Target, the alpha chain of bacterial tryptophan synthase: MSESVGSKAISDAIRGSSGPAICAYVPAGYPTLESFSDVLTAVARSATVVEIGVPFTDPMAAGLTIQRASHVALGHGVTLEWIFELLADQQQGLGAPHLLMGYYNPFLAFGLGRLASAMIDTRTSGLIVPDLPLEEDAPVSEVLESAGLALVKLVTPTTSPDRLARIAATSRGFVYAVTRTAVTGGEAELGVEEFAYLDRVRSAASLPVMAGFGVRSRYQVEALSAHVDGVIVGSALIDAIDRGEDPGAFLDGLRVVEVQT

Starting binder, a nanobody: QVQLVESGGGLVQAGGSLRLSCAASGSNISDFITGWYRQAPGKQRELVAAIRLFRGIKYADSVKGRFTLSRDNAKNTVYLQMNSLKPEDTAVYYCNVKSYVDYWGQGTQVTVSS

Predicted complex (target, then binder):
């Protein structure tokens, strides 16, 4: 009997969630090299899926909080080898499937065959590579597909219907719906246009759809739950870590579960 | 494009020892999970031992304490030292390199007689 790994492990974990799935983003080596293993363990206990950020300074990171945390971690000298060594030290695994998020060139420089072997060795289920466009992703997608690992692909509100259909058909694990918080006076974070966009993505995809933007509260998770299968939480989790809060307890507070009597 | 050539198989009495070698070309085996599988007649191929990139060496329970896996990076060669051999160890032994696909050698026969 094979253990479920790779793209299937991700989609099964999301589909098996009793409420909206929580994908938790943490930059590798943040806040410190010494504390990151404890942070990762606490996050993995409470998250449905864990997204580990390879530190970077690119403005494609969603906001200033993530950019700052990634810059701090980058200053610690975090490398892909360091990340894989840390993951390998998790003797019993994390308990939740995990992915890496990073830029294309560092992955290419690591070597794509070597990368696949390292991911298998550390039970790393997939990659998110935001700077790798659909038209250029074949070298990575072919390697990961051959190994049963996920290349999670991203859509945005400006993605054309034809391109959305292609991304939805070729993504693995889940479809990452990048969103922009609609702001109408600072109180409304989610609007009709954003929900309509997410509904279009969900209609196009047979995979789970995960919404990625500045989710900070259970109220926002509840509002999104009618439109997506889960949410991706990054800057709010980093802020909780900065305040000294238990990251697992913070994530538990976002969960929307069915009430039973 | 990884090519694997096994050697060192043969006939040995129970309790004896053999050392299998696998010389690799086309890639550095230190970049990949590398090891040995075996297949007895009528059975499925099973893992014997693997050198993992970051998690050390894994042995099948049936060979722990008797078999030792090692690697010589300069020679791009992996070795399986098999001690205290039993008739149950009789199989074709295959070298494996695990990239995004599995690369296999042609196999070397090990026969353990009682």

The site was a largely helical surface of the target. It combined nonpolar side chains (Phe84, Ala118, Ile120, Val143) with polar and charged ones (Glu81, Glu85, Arg114, Ser117, Asp121), and Arg123 lay in an adjoining loop. Residues are numbered sequentially along each chain, not by an antibody scheme. All structures and outcomes described here were computed, not measured.

## Variant 1: K98W

In the binder's CDR3, Lys98 packed against target Ile120 and made a backbone hydrogen bond to Ser117. The predicted effect of K98W on affinity was strongly detrimental. No reliable pose emerged, perhaps because a rigid indole could not fit where a slender chain had lain. The starting design remained the current lead.

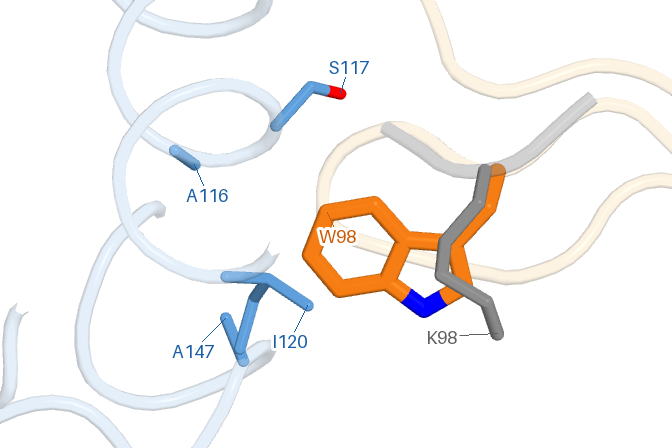
K98W near target Ser117 and Ile120, with the old side chain gray, the new one orange and target residues blue. Here and below, any dashes link polar atoms that lie close in one sampled model; the text counts only contacts that most of the models share.

## Variant 2: I33N

Ile33, in CDR1, packed against target Ile120 and Asp121, and its backbone hydrogen-bonded to Ser117. Edited by I33N, the binder was predicted to bind far less strongly. Its placement became uncertain, and a polar amide was probably a poor partner for Ile120.

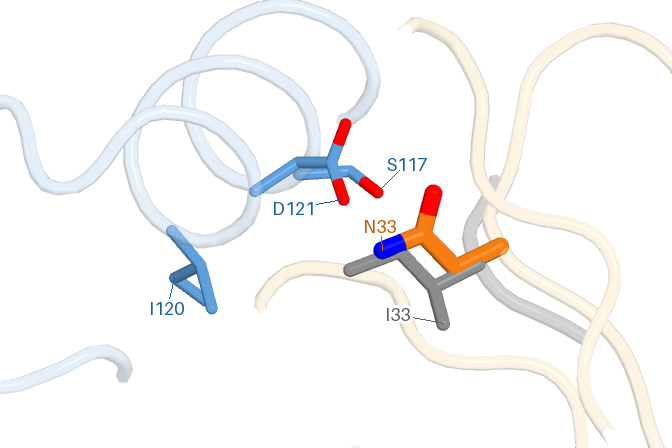
I33N beside target Ser117, Ile120 and Asp121.

## Variant 3: F54N

Phe54, in CDR2, lay against target Phe84, Glu85, Ala88 and Ala118, with a backbone hydrogen bond to Asp121. When F54N was made, modelled binding was much worse. The complex could not be modelled with confidence, which suggested that this patch needed the ring's broad surface.

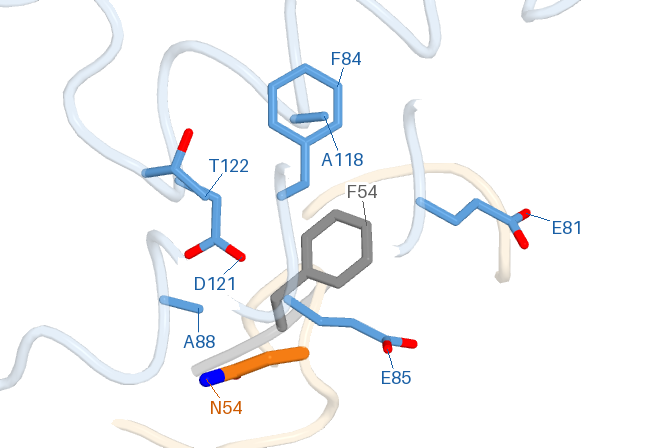
F54N, overlaid on the earlier pose, near target Phe84, Glu85 and Ala118.

## Variant 4: Y100L

Tyr100, in CDR3, rested on target Val143 and Ser146. With Y100L in place, predicted binding was far weaker than for the current lead. No dependable pose was found. Leucine was hydrophobic but may have lacked the reach or flat face of tyrosine.

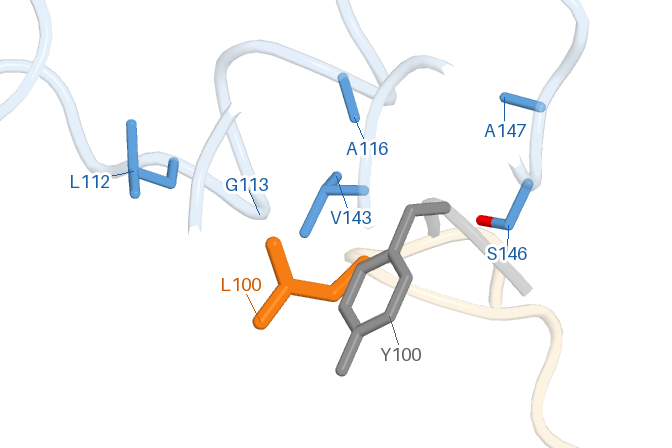
Y100L near target Val143 and Ser146.

## Variant 5: F54L+Y100L

Leucine replaced both Phe54, which touched target Phe84 and Ala118, and Tyr100, which touched Val143. With F54L+Y100L, the modelled association seemed to deteriorate sharply, leaving no trustworthy pose. Since Y100L alone had done likewise, the effect of Leu54 could not be judged.

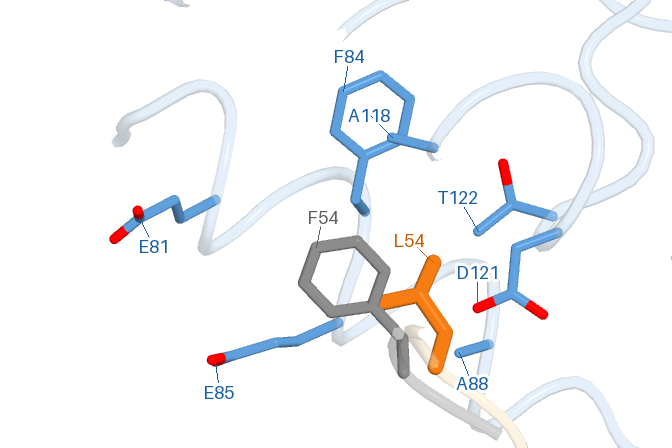
F54L, overlaid on the earlier pose, near target Phe84 and Ala118.

## Variant 6: R55V+K98R

Arg55, in CDR2, packed on target Ala88 and Asp121 and hydrogen-bonded to the Asp121 backbone, close to the like charge of Arg123. Lys98 touched Ser117 and Ile120. Introducing R55V+K98R gave a decline in predicted binding.

Arg98 preserved the lysine's contacts, and binder Arg52 gained a salt bridge and a hydrogen bond with Asp121, but Val55 touched only Ala88. Losing the Arg55 contacts with Asp121 may have outweighed any relief of repulsion, although neither substitution was tested alone.

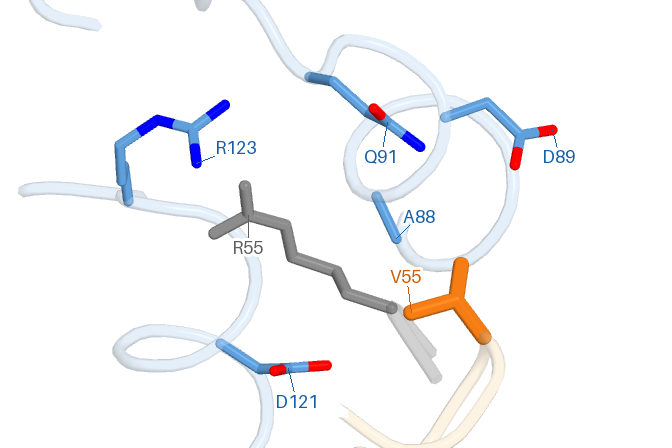
R55V near target Ala88, Asp121 and Arg123.

## Variant 7: F54Y

This substitution added a hydroxyl to the ring that lay against target Phe84, Glu85, Ala88 and Ala118. The computed effect of F54Y on affinity was beneficial, and the variant became the current lead.

Tyr54 kept the backbone bond to Asp121 and most of the packing, added contacts with Glu81 and Thr122, and hydrogen-bonded to Glu81. The likely advantage was that it supplied a donor to a carboxylate while retaining the aromatic surface.

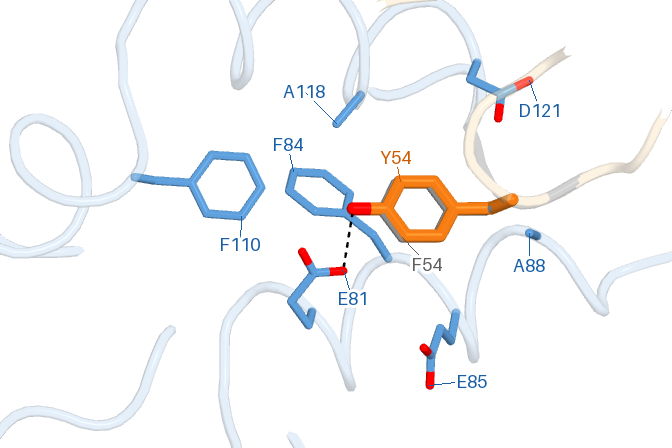
F54Y among target Glu81, Phe84, Glu85 and Ala118.

## Variant 8: L53I

Leu53, in CDR2, packed on target Ser117 and Ala118 and made a backbone hydrogen bond to Asp121. Edited by L53I, the binder was expected to bind more strongly, and this design became the current lead.

Ile53 made the same contacts, while binder Phe32 gained packing against target Arg114. A small shift in fit was possible, but the contacts offered no clear explanation.

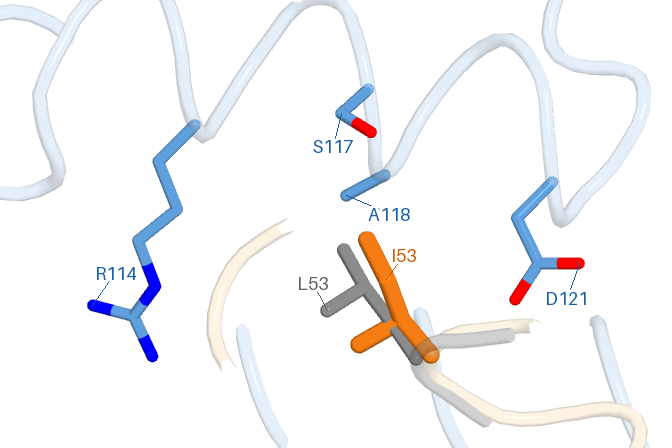
L53I beside target Ser117, Ala118 and Asp121.

## Variant 9: R52G+I53L

Arg52, in CDR2, packed on target Asp121, and Ile53 on Ser117 and Ala118. When R52G+I53L was made, predicted binding was better, and the pair was carried forward.

Gly52 only grazed Asp121, and Leu53 kept the usual contacts. Binder Arg55 gained a backbone hydrogen bond to Asp121, and Tyr100 gained packing on Ser146. Because restoring leucine left R52G as the only difference from variant 7, the gain over that design belonged to glycine. Less bulk or more backbone freedom may have let the loop settle against Asp121.

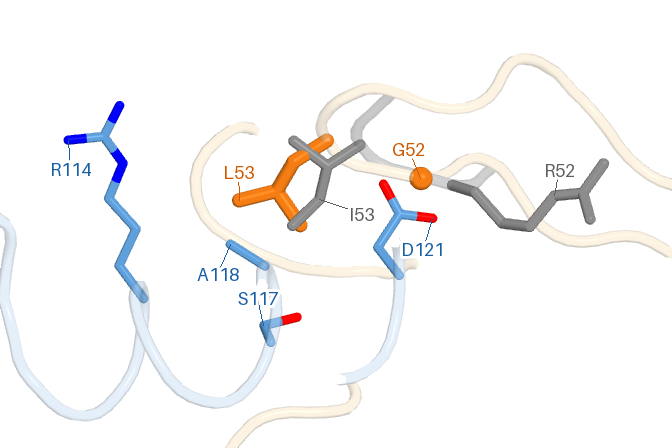
R52G+I53L near target Ser117, Ala118 and Asp121.

## Variant 10: F32T+R55Y

Phe32, in CDR1, packed on target Gly113 and Ser117, while Arg55 contacted Ala88 and Asp121. With F32T+R55Y in place, modelled binding was far weaker than for the current lead. The binder had no well-defined position, and this variant alone could not show which substitution was responsible.

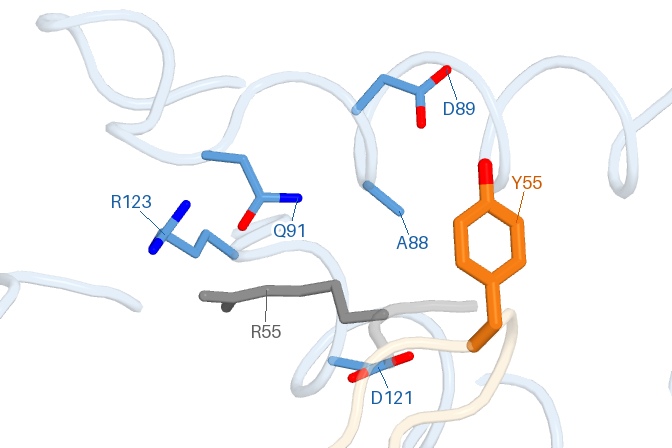
R55Y, overlaid on the earlier pose, near target Ala88, Asp121 and Arg123.

## Variant 11: F32T

Here only Phe32, the ring covering target Gly113 and Ser117, was replaced. With F32T, the predicted association seemed to deteriorate greatly.

Thr32 scarcely reached Ser117. Binder Ile33 lost its backbone bond to Ser117 and Lys98 its packing on Ile120, although Ser99 gained a hydrogen bond to Ser117 and Tyr100 a contact with Gly113. The ring probably filled the space over glycine and kept both loops seated. F32T could thus account for variant 10, leaving R55Y unresolved.

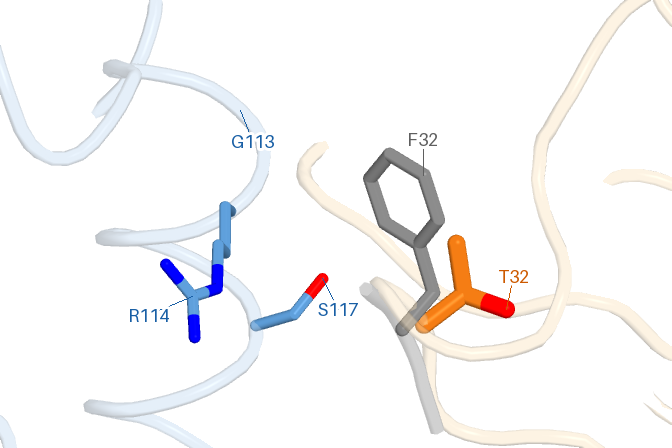
F32T near target Gly113, Arg114 and Ser117.

## Variant 12: I33Y

Ile33 still packed against target Ile120 and Asp121 and bonded through its backbone to Ser117. Introducing I33Y gave a steep decline in computed binding, with no convincing pose. Taken with I33N, this suggested a snug position suited to a compact, nonpolar side chain.

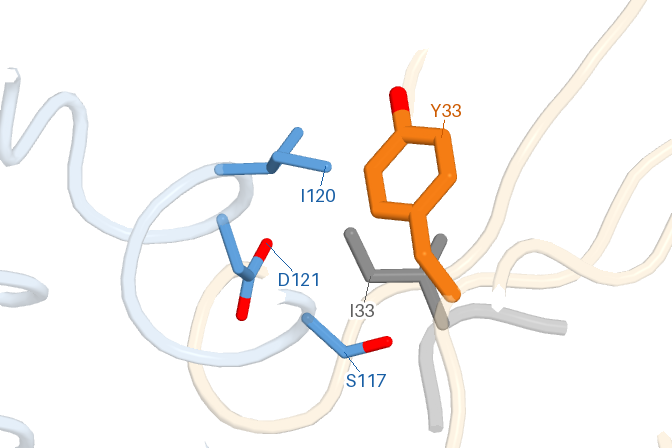
I33Y beside target Ser117, Ile120 and Asp121.

## Variant 13: G52P

Gly52 made only glancing contact with target Asp121. The predicted effect of G52P on affinity was detrimental.

Pro52 touched Asp121 just as lightly. Binder Tyr54 gained packing on Ala88, and Arg55 exchanged its backbone hydrogen bond to Asp121 for a salt bridge. Proline's constrained backbone may have disturbed the loop shape that glycine allowed.

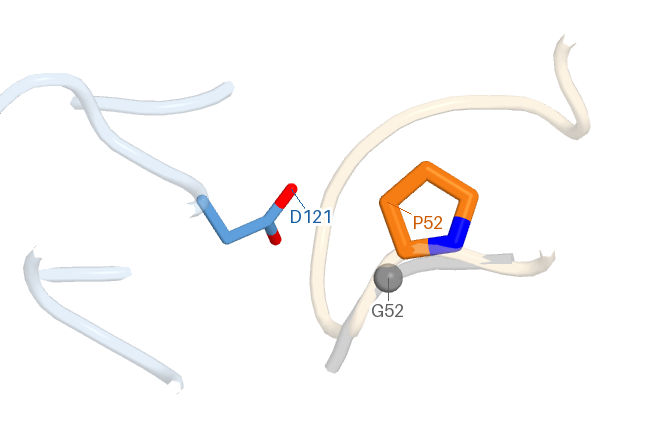
G52P near target Asp121.

## Variant 14: Y54R

Tyr54 hydrogen-bonded to target Glu81 and packed on Phe84, Glu85, Ala118 and Thr122. Edited by Y54R, the binder was predicted to bind far less strongly, and no credible pose remained. Despite the nearby glutamates, a positive charge apparently could not replace the aromatic ring.

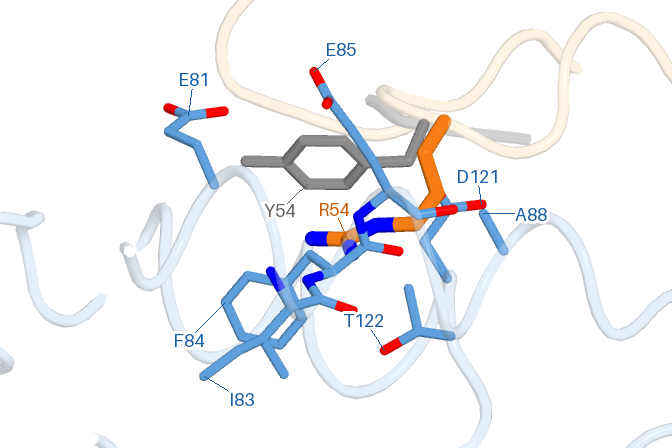
Y54R, overlaid on the earlier pose, near target Glu81, Phe84 and Glu85.

## The resulting design

Variant 9, which differed from the start by R52G+F54Y, was the best overall. It had a confidently modelled interface and far better predicted binding than the starting design.

Its sequence: QVQLVESGGGLVQAGGSLRLSCAASGSNISDFITGWYRQAPGKQRELVAAIGLYRGIKYADSVKGRFTLSRDNAKNTVYLQMNSLKPEDTAVYYCNVKSYVDYWGQGTQVTVSS

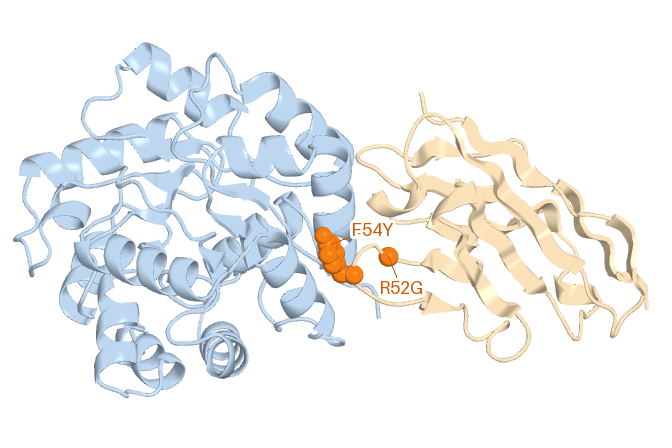
The final complex, with the target pale blue, the binder pale orange and side chains that differ from the start as orange spheres.

## What the target wants from a binder

The predictions favored aromatic residues at three binder positions: Phe32 over target Gly113 and Ser117, Tyr100 against Val143 and Ser146, and Tyr54 against Phe84 and Ala118 with a hydrogen bond to Glu81. Target Ile120 was best served by compact, nonpolar Ile33 and the slender chain of Lys98.

Backbone hydrogen bonds ran from binder residues 33 and 98 to Ser117, and from 53, 54 and 55 to Asp121. Glycine was preferred at 52, and both leucine and isoleucine were accommodated at 53. Arg55 was never changed alone, and the salt bridge from binder Asp31 to target Arg114 went untested.

The predictions argued against giving up any of the three rings, adding polarity or bulk at 33, placing tryptophan at 98 or stiffening 52 with proline. New salt bridges to Asp121 were not enough to improve modelled binding.